# Designing a nanobody against a phage terminase small subunit

Target, the small subunit of a phage terminase: MQNPELSAEIERLKKEFPGADENKMRALEGLIEQAACERIYLRRLNQQALISGLVKIHPDNPQIQQTLPVSGEIAKHSAALTNIMDKLMKHLAVDMDDEEDGLSDYE

Starting nanobody, numbered sequentially along its chain: QVQLQESGGGLEQAGDSLRLSCAASGLTWFLNAAGWFRQAPGKEREFVAYIDTEVGSTYYTNSVKGRFTISRDNAKNTVYLQMNSLKPEDTAVYYCARGVVVVSPESPEEYAYWGQGTQVTVSS

The predicted pose of the binder on its target:
Amino acid sequence: MQNPELSAEIERLKKEFPGADENKMRALEGLIEQAACERIYLRRLNQQALISGLVKIHPDNPQIQQTLPVSGEIAKHSAALTNIMDKLMKHLAVDMDDEEDGLSDYE
Amino acid sequence: QVQLQESGGGLEQAGDSLRLSCAASGLTWFLNAAGWFRQAPGKEREFVAYIDTEVGSTYYTNSVKGRFTISRDNAKNTVYLQMNSLKPEDTAVYYCARGVVVVSPESPEEYAYWGQGTQVTVSS
């Protein structure tokens, strides 16, 4: 199912790799889509956290608090997005010269 | 890969001002959180200031409120810490940090990328 918000985010992410080989972009399309999905989901989770807070406070006793599930979801998906973006940058970054080309490659 | 480079540290006298910069290289499209931490000799790294780089909301540790201001310039991919009314207890190595979404700004483990630090020394 095509989501206009998702399509726009995918295109925005692709523009962050302007020198990337088109065959690489096609091969990594699944990770690109996953990154865009995670970014949108995190934006929505963060907006929900701004409205609801990270804990539920008892209306009659503010010392009684309960952690809302949104806190755990934000942490989980932030880590997932970081991992995906690290992989994408490693394979799609226009400056790939220093990854394996250091002097250690010749020892 | 995201690399963060702090600059602007130095030796200052109490009461003076100093501005730190943190320039990011690489892709930061997914990084909505920026923060400053500091570590004095013999002490644990402590939170100083946080900014949400998309919305611009800020949060400060109590000891710097009213004296320090965090800001960002998204076009330059740079975060700043303006440090006014410096005190000797502000002496520390200052670290820039960036994260995806940070729920607890004071928690260093929520930040994915770190700079190498810049020394700030404040003499009386």

All structures and outcomes here are computed rather than measured, with changes in binding reflecting how a structure prediction model rates each variant's interface.

## CDR1 and CDR3

What happens when the starting nanobody receives N32T in CDR1 and V101T+V103N in CDR3?

Prediction: Predicted affinity increases. The starting design cannot be placed reliably on the target, but this variant can. Its Thr101 rests against target Asn46 and Ile74, and its backbone hydrogen-bonds to target Ser78. Binder Asn103 packs against target Ser71 and Ile74 and hydrogen-bonds to the serine's side chain and backbone, while binder Thr32 only grazes target Arg39. Small polar residues seem to suit this partly polar surface, though no single substitution can take the credit. The variant becomes the reference, the design on which further substitutions are made and against which they are compared.

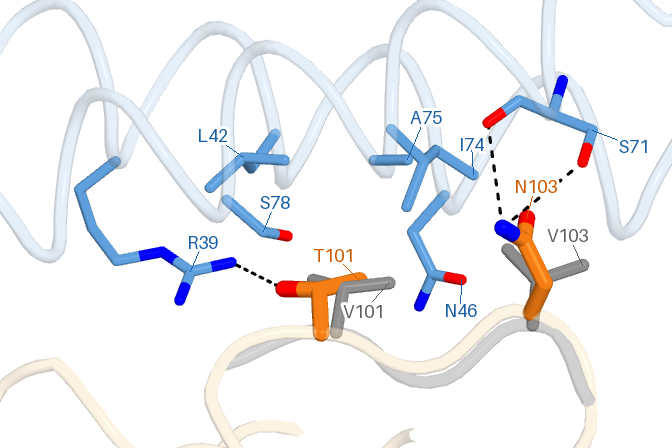
V101T and V103N are shown near target Asn46, Ser71, Ile74 and Ser78, with old side chains gray, new ones orange and target residues blue. Here and below, any dashes link polar atoms that lie close in one sampled model; a bond that most other predictions lack is treated as absent in the text.

How does the reference respond to W29Y+V100P+N103V?

Prediction: The variant is expected to be a weaker binder, and its position on the target becomes uncertain. In the reference, binder Trp29 lies against target Arg12, Leu13, Glu16, Ala35, Arg39 and Met85, and binder Val100 meets target Ser78 and Leu81. Tyrosine offers a smaller ring, proline constrains the backbone, and valine lacks the amide with which Asn103 bonds to target Ser71. Any of these could contribute, and none is kept.

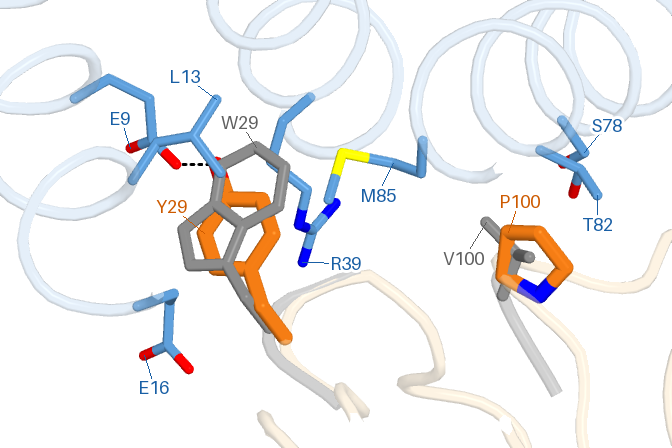
W29Y and V100P are shown with target Leu13, Glu16, Arg39, Ser78 and Met85.

What do aromatic side chains do in L27Y+T101H?

Prediction: They bring a large predicted loss, with no dependable binding geometry. Binder Leu27 had packed against target Glu16, Phe17, Met85 and Met89, a mostly nonpolar patch, and binder Thr101 against target Asn46 and Ile74. Both replacements are bulkier and more rigid, so crowding at either site is plausible. The reference stands.

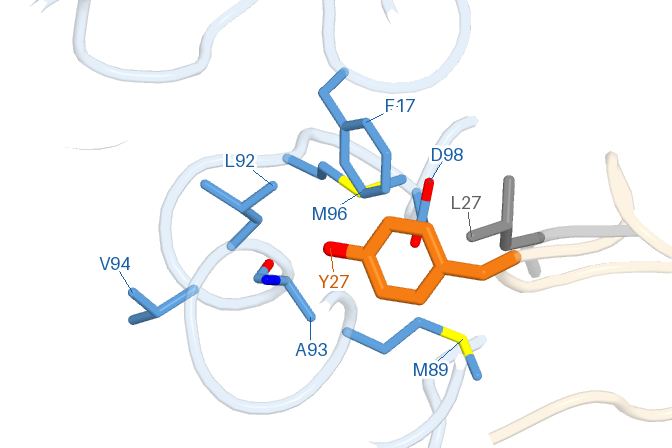
L27Y is overlaid on the reference pose near target Phe17, Met89, Leu92 and Met96.

How does W29Y+N103I fare?

Prediction: Predicted binding is weaker, and the complex is no longer modelled with confidence. Isoleucine might pack against target Ile74, but its side chain cannot reproduce the hydrogen bonds from binder Asn103 to target Ser71. Tyrosine probably covers less of the broad surface beneath binder Trp29. The two effects cannot be separated, and the variant is set aside.

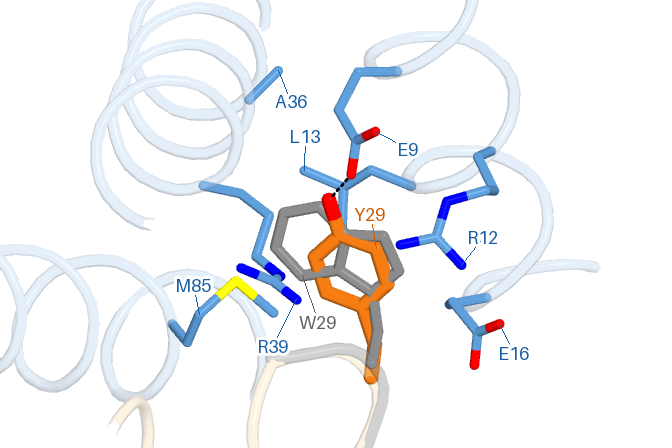
W29Y is shown among target Arg12, Leu13, Glu16, Arg39 and Met85.

What does N103D do on its own?

Prediction: Predicted affinity decreases, and the variant has no reliable placement. Aspartate has nearly the shape of asparagine, but it is charged and its side chain normally only accepts hydrogen bonds. This suggests that binder position 103 needs a neutral amide, able to donate a hydrogen bond to the backbone of target Ser71. Asn103 stays.

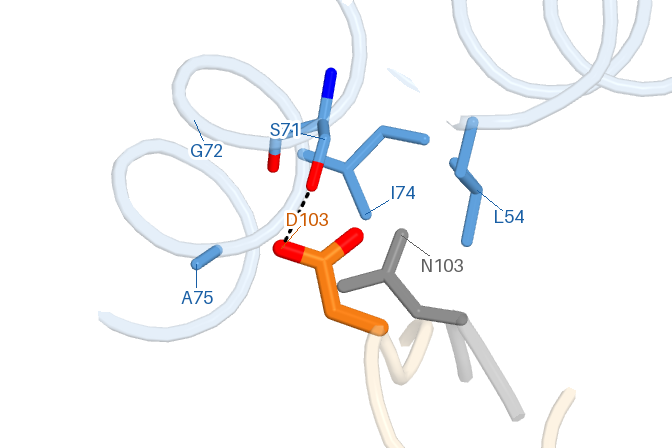
N103D is shown beside target Ser71, Gly72, Ile74 and Ala75.

What is the effect of W29Y+T101F?

Prediction: This is expected to be a much weaker binder, and the model cannot settle on an arrangement. The loss is larger than in the other variants containing W29Y, and like L27Y+T101H it puts a ring at binder position 101. There may be little room between that position and target Asn46 and Ile74, although neither variant tests this alone. Both substitutions are dropped.

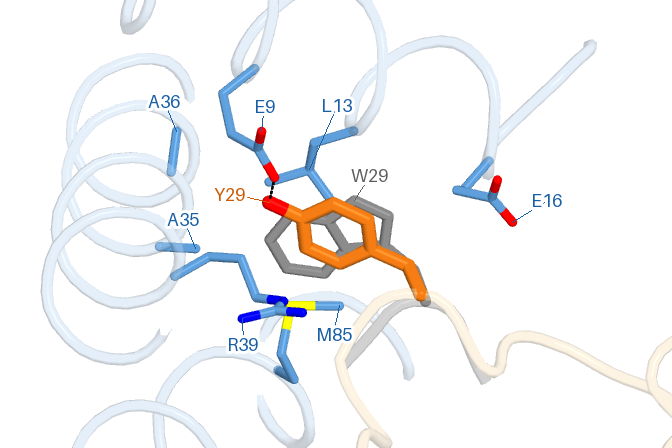
W29Y is shown with target Leu13, Glu16, Ala35, Ala36, Arg39 and Met85.

## CDR1 and CDR2

What follows from W29P in CDR1 together with D52E in CDR2?

Prediction: Predicted affinity falls sharply, leaving the docking uncertain. Proline removes the large ring of binder Trp29 and may reshape the loop. Binder Asp52 had hydrogen-bonded to target Asn46, and glutamate, with the same charge but a longer reach, may misplace the bonding group. The reference is unchanged.

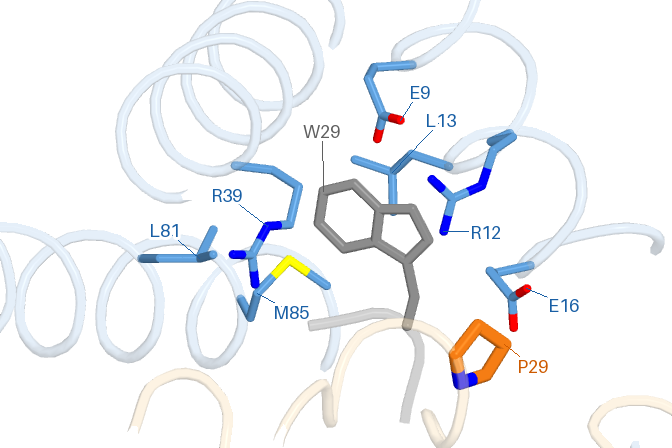
W29P is overlaid on the reference pose near target Arg12, Leu13, Glu16, Arg39 and Met85.

How does the nanobody take the aliphatic pair W29L+E54V?

Prediction: The result is a large predicted loss, without a trustworthy model of the complex. Leucine keeps binder position 29 hydrophobic but lacks tryptophan's wide, flat face. Valine removes the negative charge with which binder Glu54 formed a salt bridge to target Arg43. Packing and charge pairing may both suffer, and neither substitution is retained.

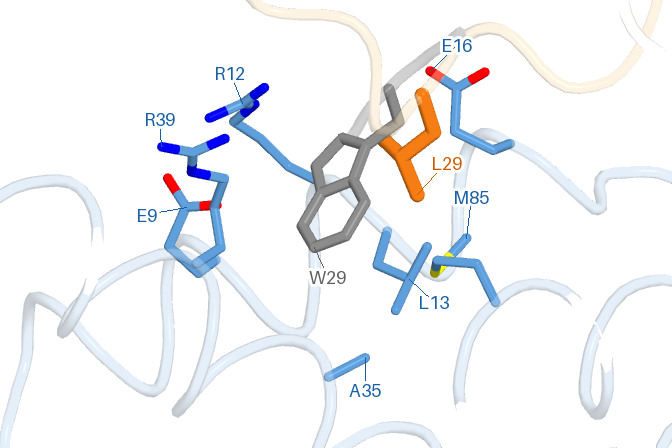
W29L is overlaid on the reference pose with target Arg12, Leu13, Glu16, Ala35, Arg39 and Met85.

What happens when CDR1 receives L27G+W29E+F30L?

Prediction: Predicted binding is far weaker, and no clear binding mode emerges. In the reference, binder Phe30 packs against target Leu81, Met85 and Met89, forming a hydrophobic cluster with binder Leu27 and Trp29. The variant shrinks all three side chains and introduces a negative charge where the tryptophan touched target Glu16. Lost nonpolar surface, perhaps with added repulsion, is a likely explanation. The reference keeps its CDR1.

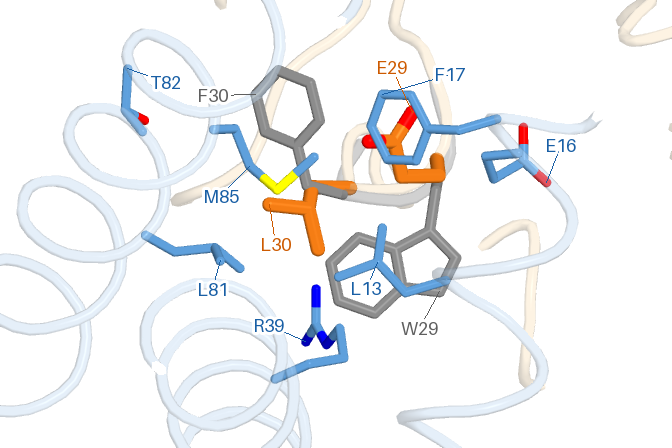
W29E and F30L are overlaid on the reference pose near target Leu13, Glu16, Arg39, Leu81 and Met85.

Where does L27V+T32W+E54A lead?

Prediction: Predicted affinity decreases steeply, and the nanobody's placement is again in doubt. Valine has less reach than binder Leu27 toward target Phe17 and Met89. Tryptophan adds considerable bulk where binder Thr32 only brushed target Arg39, and alanine gives up the salt bridge to target Arg43. Their individual shares are unknown, and the variant is discarded.

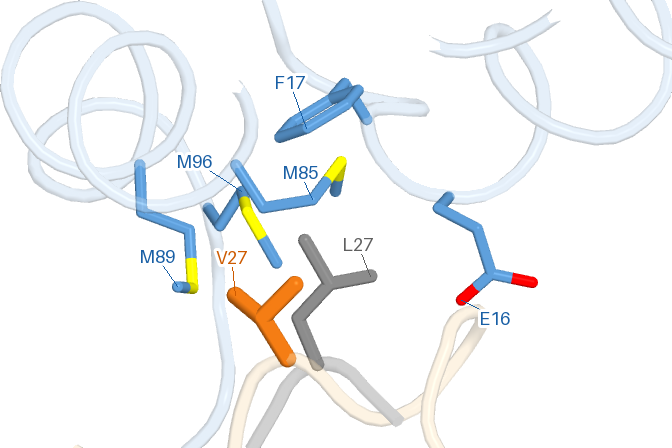
L27V is overlaid on the reference pose beside target Glu16, Phe17, Met85 and Met89.

## CDR2 and the neighbouring CDR3

What does V55Q+S57A do in CDR2?

Prediction: The variant is expected to be a stronger binder. Neither binder Val55 nor Ser57 had a consistent contact with the target. Gln55 now lightly touches target Arg43, and Ala57 still makes no lasting contact. A longer polar side chain may suit the arginine's surroundings, but the contacts say little about the gain. This variant is the new reference.

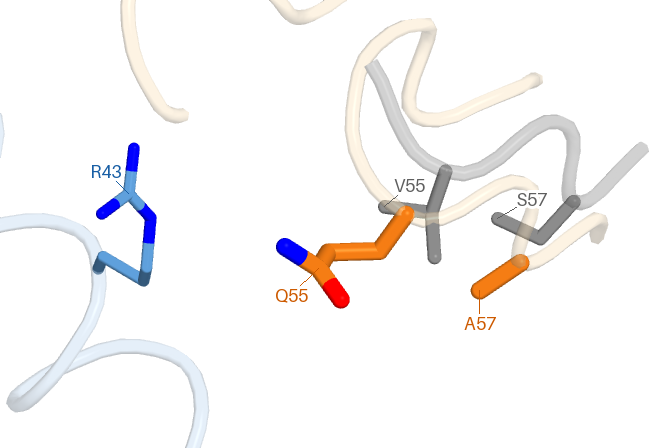
V55Q and S57A are shown with target Arg43.

How does E54D+P105I compare with that reference?

Prediction: Predicted affinity increases. Binder Glu54 had formed salt bridges with target Arg39 and Arg43 while sitting near the like-charged target Glu9. The shorter Asp54 keeps both the bridges and that proximity, though it no longer packs against Arg43. Binder Ile105 packs against target Lys56, whereas the proline had no persistent partner.

Elsewhere, binder Gln55 now packs against target Arg43 and hydrogen-bonds to target Gln47, and binder Tyr59 meets target Leu50. The gain may come from either substitution or from this wider adjustment. Both are carried forward.

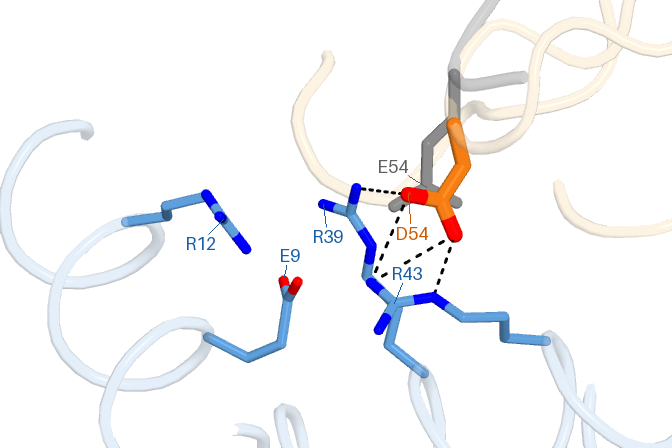
E54D is shown with target Glu9, Arg12, Arg39 and Arg43.

## CDR3 and the edge of CDR1

What is the outcome of T101V+S104G?

Prediction: There is a large predicted loss, and the bound arrangement becomes unreliable. Binder Thr101 had packed against target Leu42, Asn46 and Ile74. Valine is similar in shape and could in principle keep the backbone hydrogen bond to target Ser78, so these contacts do not readily explain the result. The threonine hydroxyl may matter, or glycine may loosen the loop, even though binder Ser104 had no regular target contact. The reference is retained.

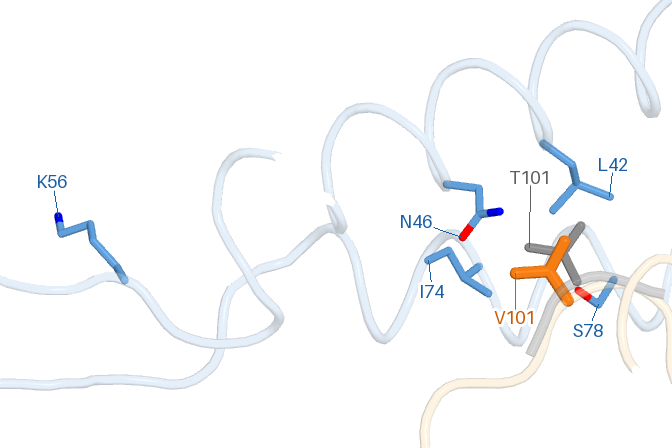
T101V is shown near target Leu42, Asn46, Ile74 and Ser78.

What does swapping one isomer for another do in L27I?

Prediction: Predicted binding is stronger. Binder Ile27 still packs against target Glu16, Phe17 and Met89, but loses leucine's contact with target Met85. The contacts alone do not account for the gain; isoleucine's branching nearer the backbone may improve the fit or steady the loop. The variant becomes the reference.

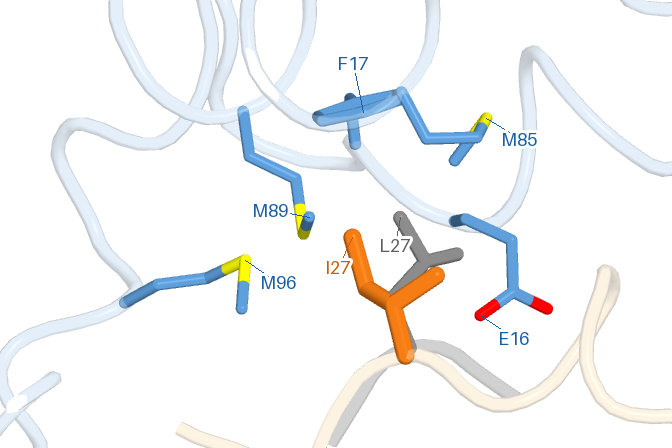
L27I is shown with target Glu16, Phe17, Met85 and Met89.

How does CDR3 respond to S104M+Y113I?

Prediction: A much weaker binder is expected, one that cannot be positioned with any certainty. Neither binder Ser104 nor Tyr113 touched the target consistently, so their contacts offer no explanation. They may instead support the shape of CDR3. Both original residues stay.

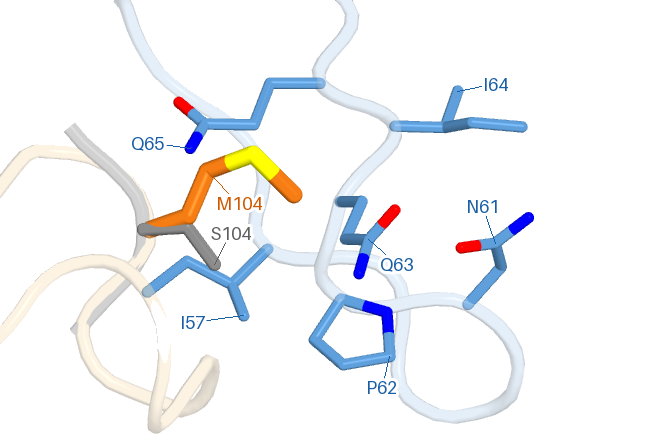
S104M is overlaid on the reference pose near target Ile57, Asn61, Pro62, Gln63 and Gln65.

What does N103V do by itself?

Prediction: Predicted affinity decreases greatly. Binder Val103 still packs against target Ser71 and Ile74, but the hydrogen bonds to the serine are gone. A new hydrogen bond from binder Tyr50 to target Lys56 does not make up the difference. Together with N103D, this suggests that the amide's hydrogen bonding matters beyond simply filling the space. The reference keeps Asn103.

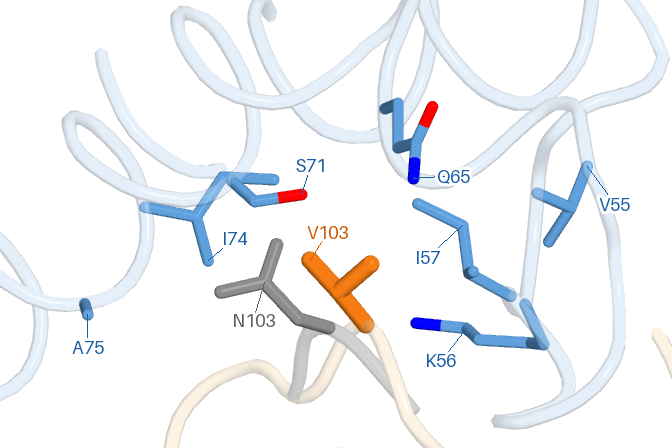
N103V is shown with target Lys56, Ser71, Ile74 and Ala75.

## The whole interface

The best design carries L27I+N32T+E54D+V55Q+S57A+V101T+V103N+P105I. It is predicted to bind far more strongly than the starting nanobody, although its interface is modelled with only moderate confidence.

Its sequence is: QVQLQESGGGLEQAGDSLRLSCAASGITWFLTAAGWFRQAPGKEREFVAYIDTDQGATYYTNSVKGRFTISRDNAKNTVYLQMNSLKPEDTAVYYCARGVTVNSIESPEEYAYWGQGTQVTVSS

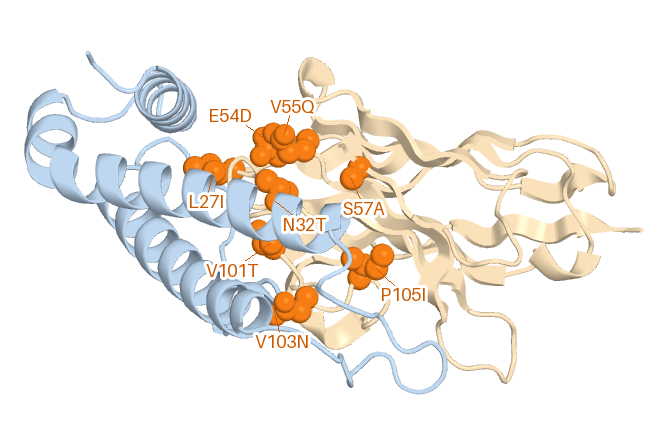
The final complex is shown with the target pale blue, the binder pale orange and the side chains that differ from the start as orange spheres.

In CDR1, the predictions favor a hydrophobic cluster. Binder Ile27, preferred over leucine, and Phe30 together cover target Phe17, Leu81, Met85 and Met89. Binder Trp29 spans a broad surface including target Leu13, Ala35, Arg39 and Met85, and hydrogen-bonds to target Glu9 and, through its backbone, to Arg39. Every variant replacing this tryptophan shows a predicted loss, though always alongside other substitutions.

In CDR2, they favor acidic and polar side chains: binder Asp52 bonding to target Asn46, Asp54 pairing with target Arg39 and Arg43, and Gln55 lying against Arg43. Both variants that remove the charge at position 54, among other changes, are expected to bind much more weakly.

In CDR3, they favor compact residues along the target's helices, with binder Val100 on target Ser78 and Thr101 against target Leu42, Asn46 and Ile74. Binder Ile105 adds a nonpolar contact with target Ile57 in a loop. The clearest requirement is a neutral amide at binder position 103, facing target Ser71, where both aspartate and valine lower predicted affinity on their own. On the less direct evidence of combined substitutions, the predictions also argue against shrinking the CDR1 cluster, placing rings at position 101, or assuming that Ser104 and Tyr113 are free to change because they lack target contacts.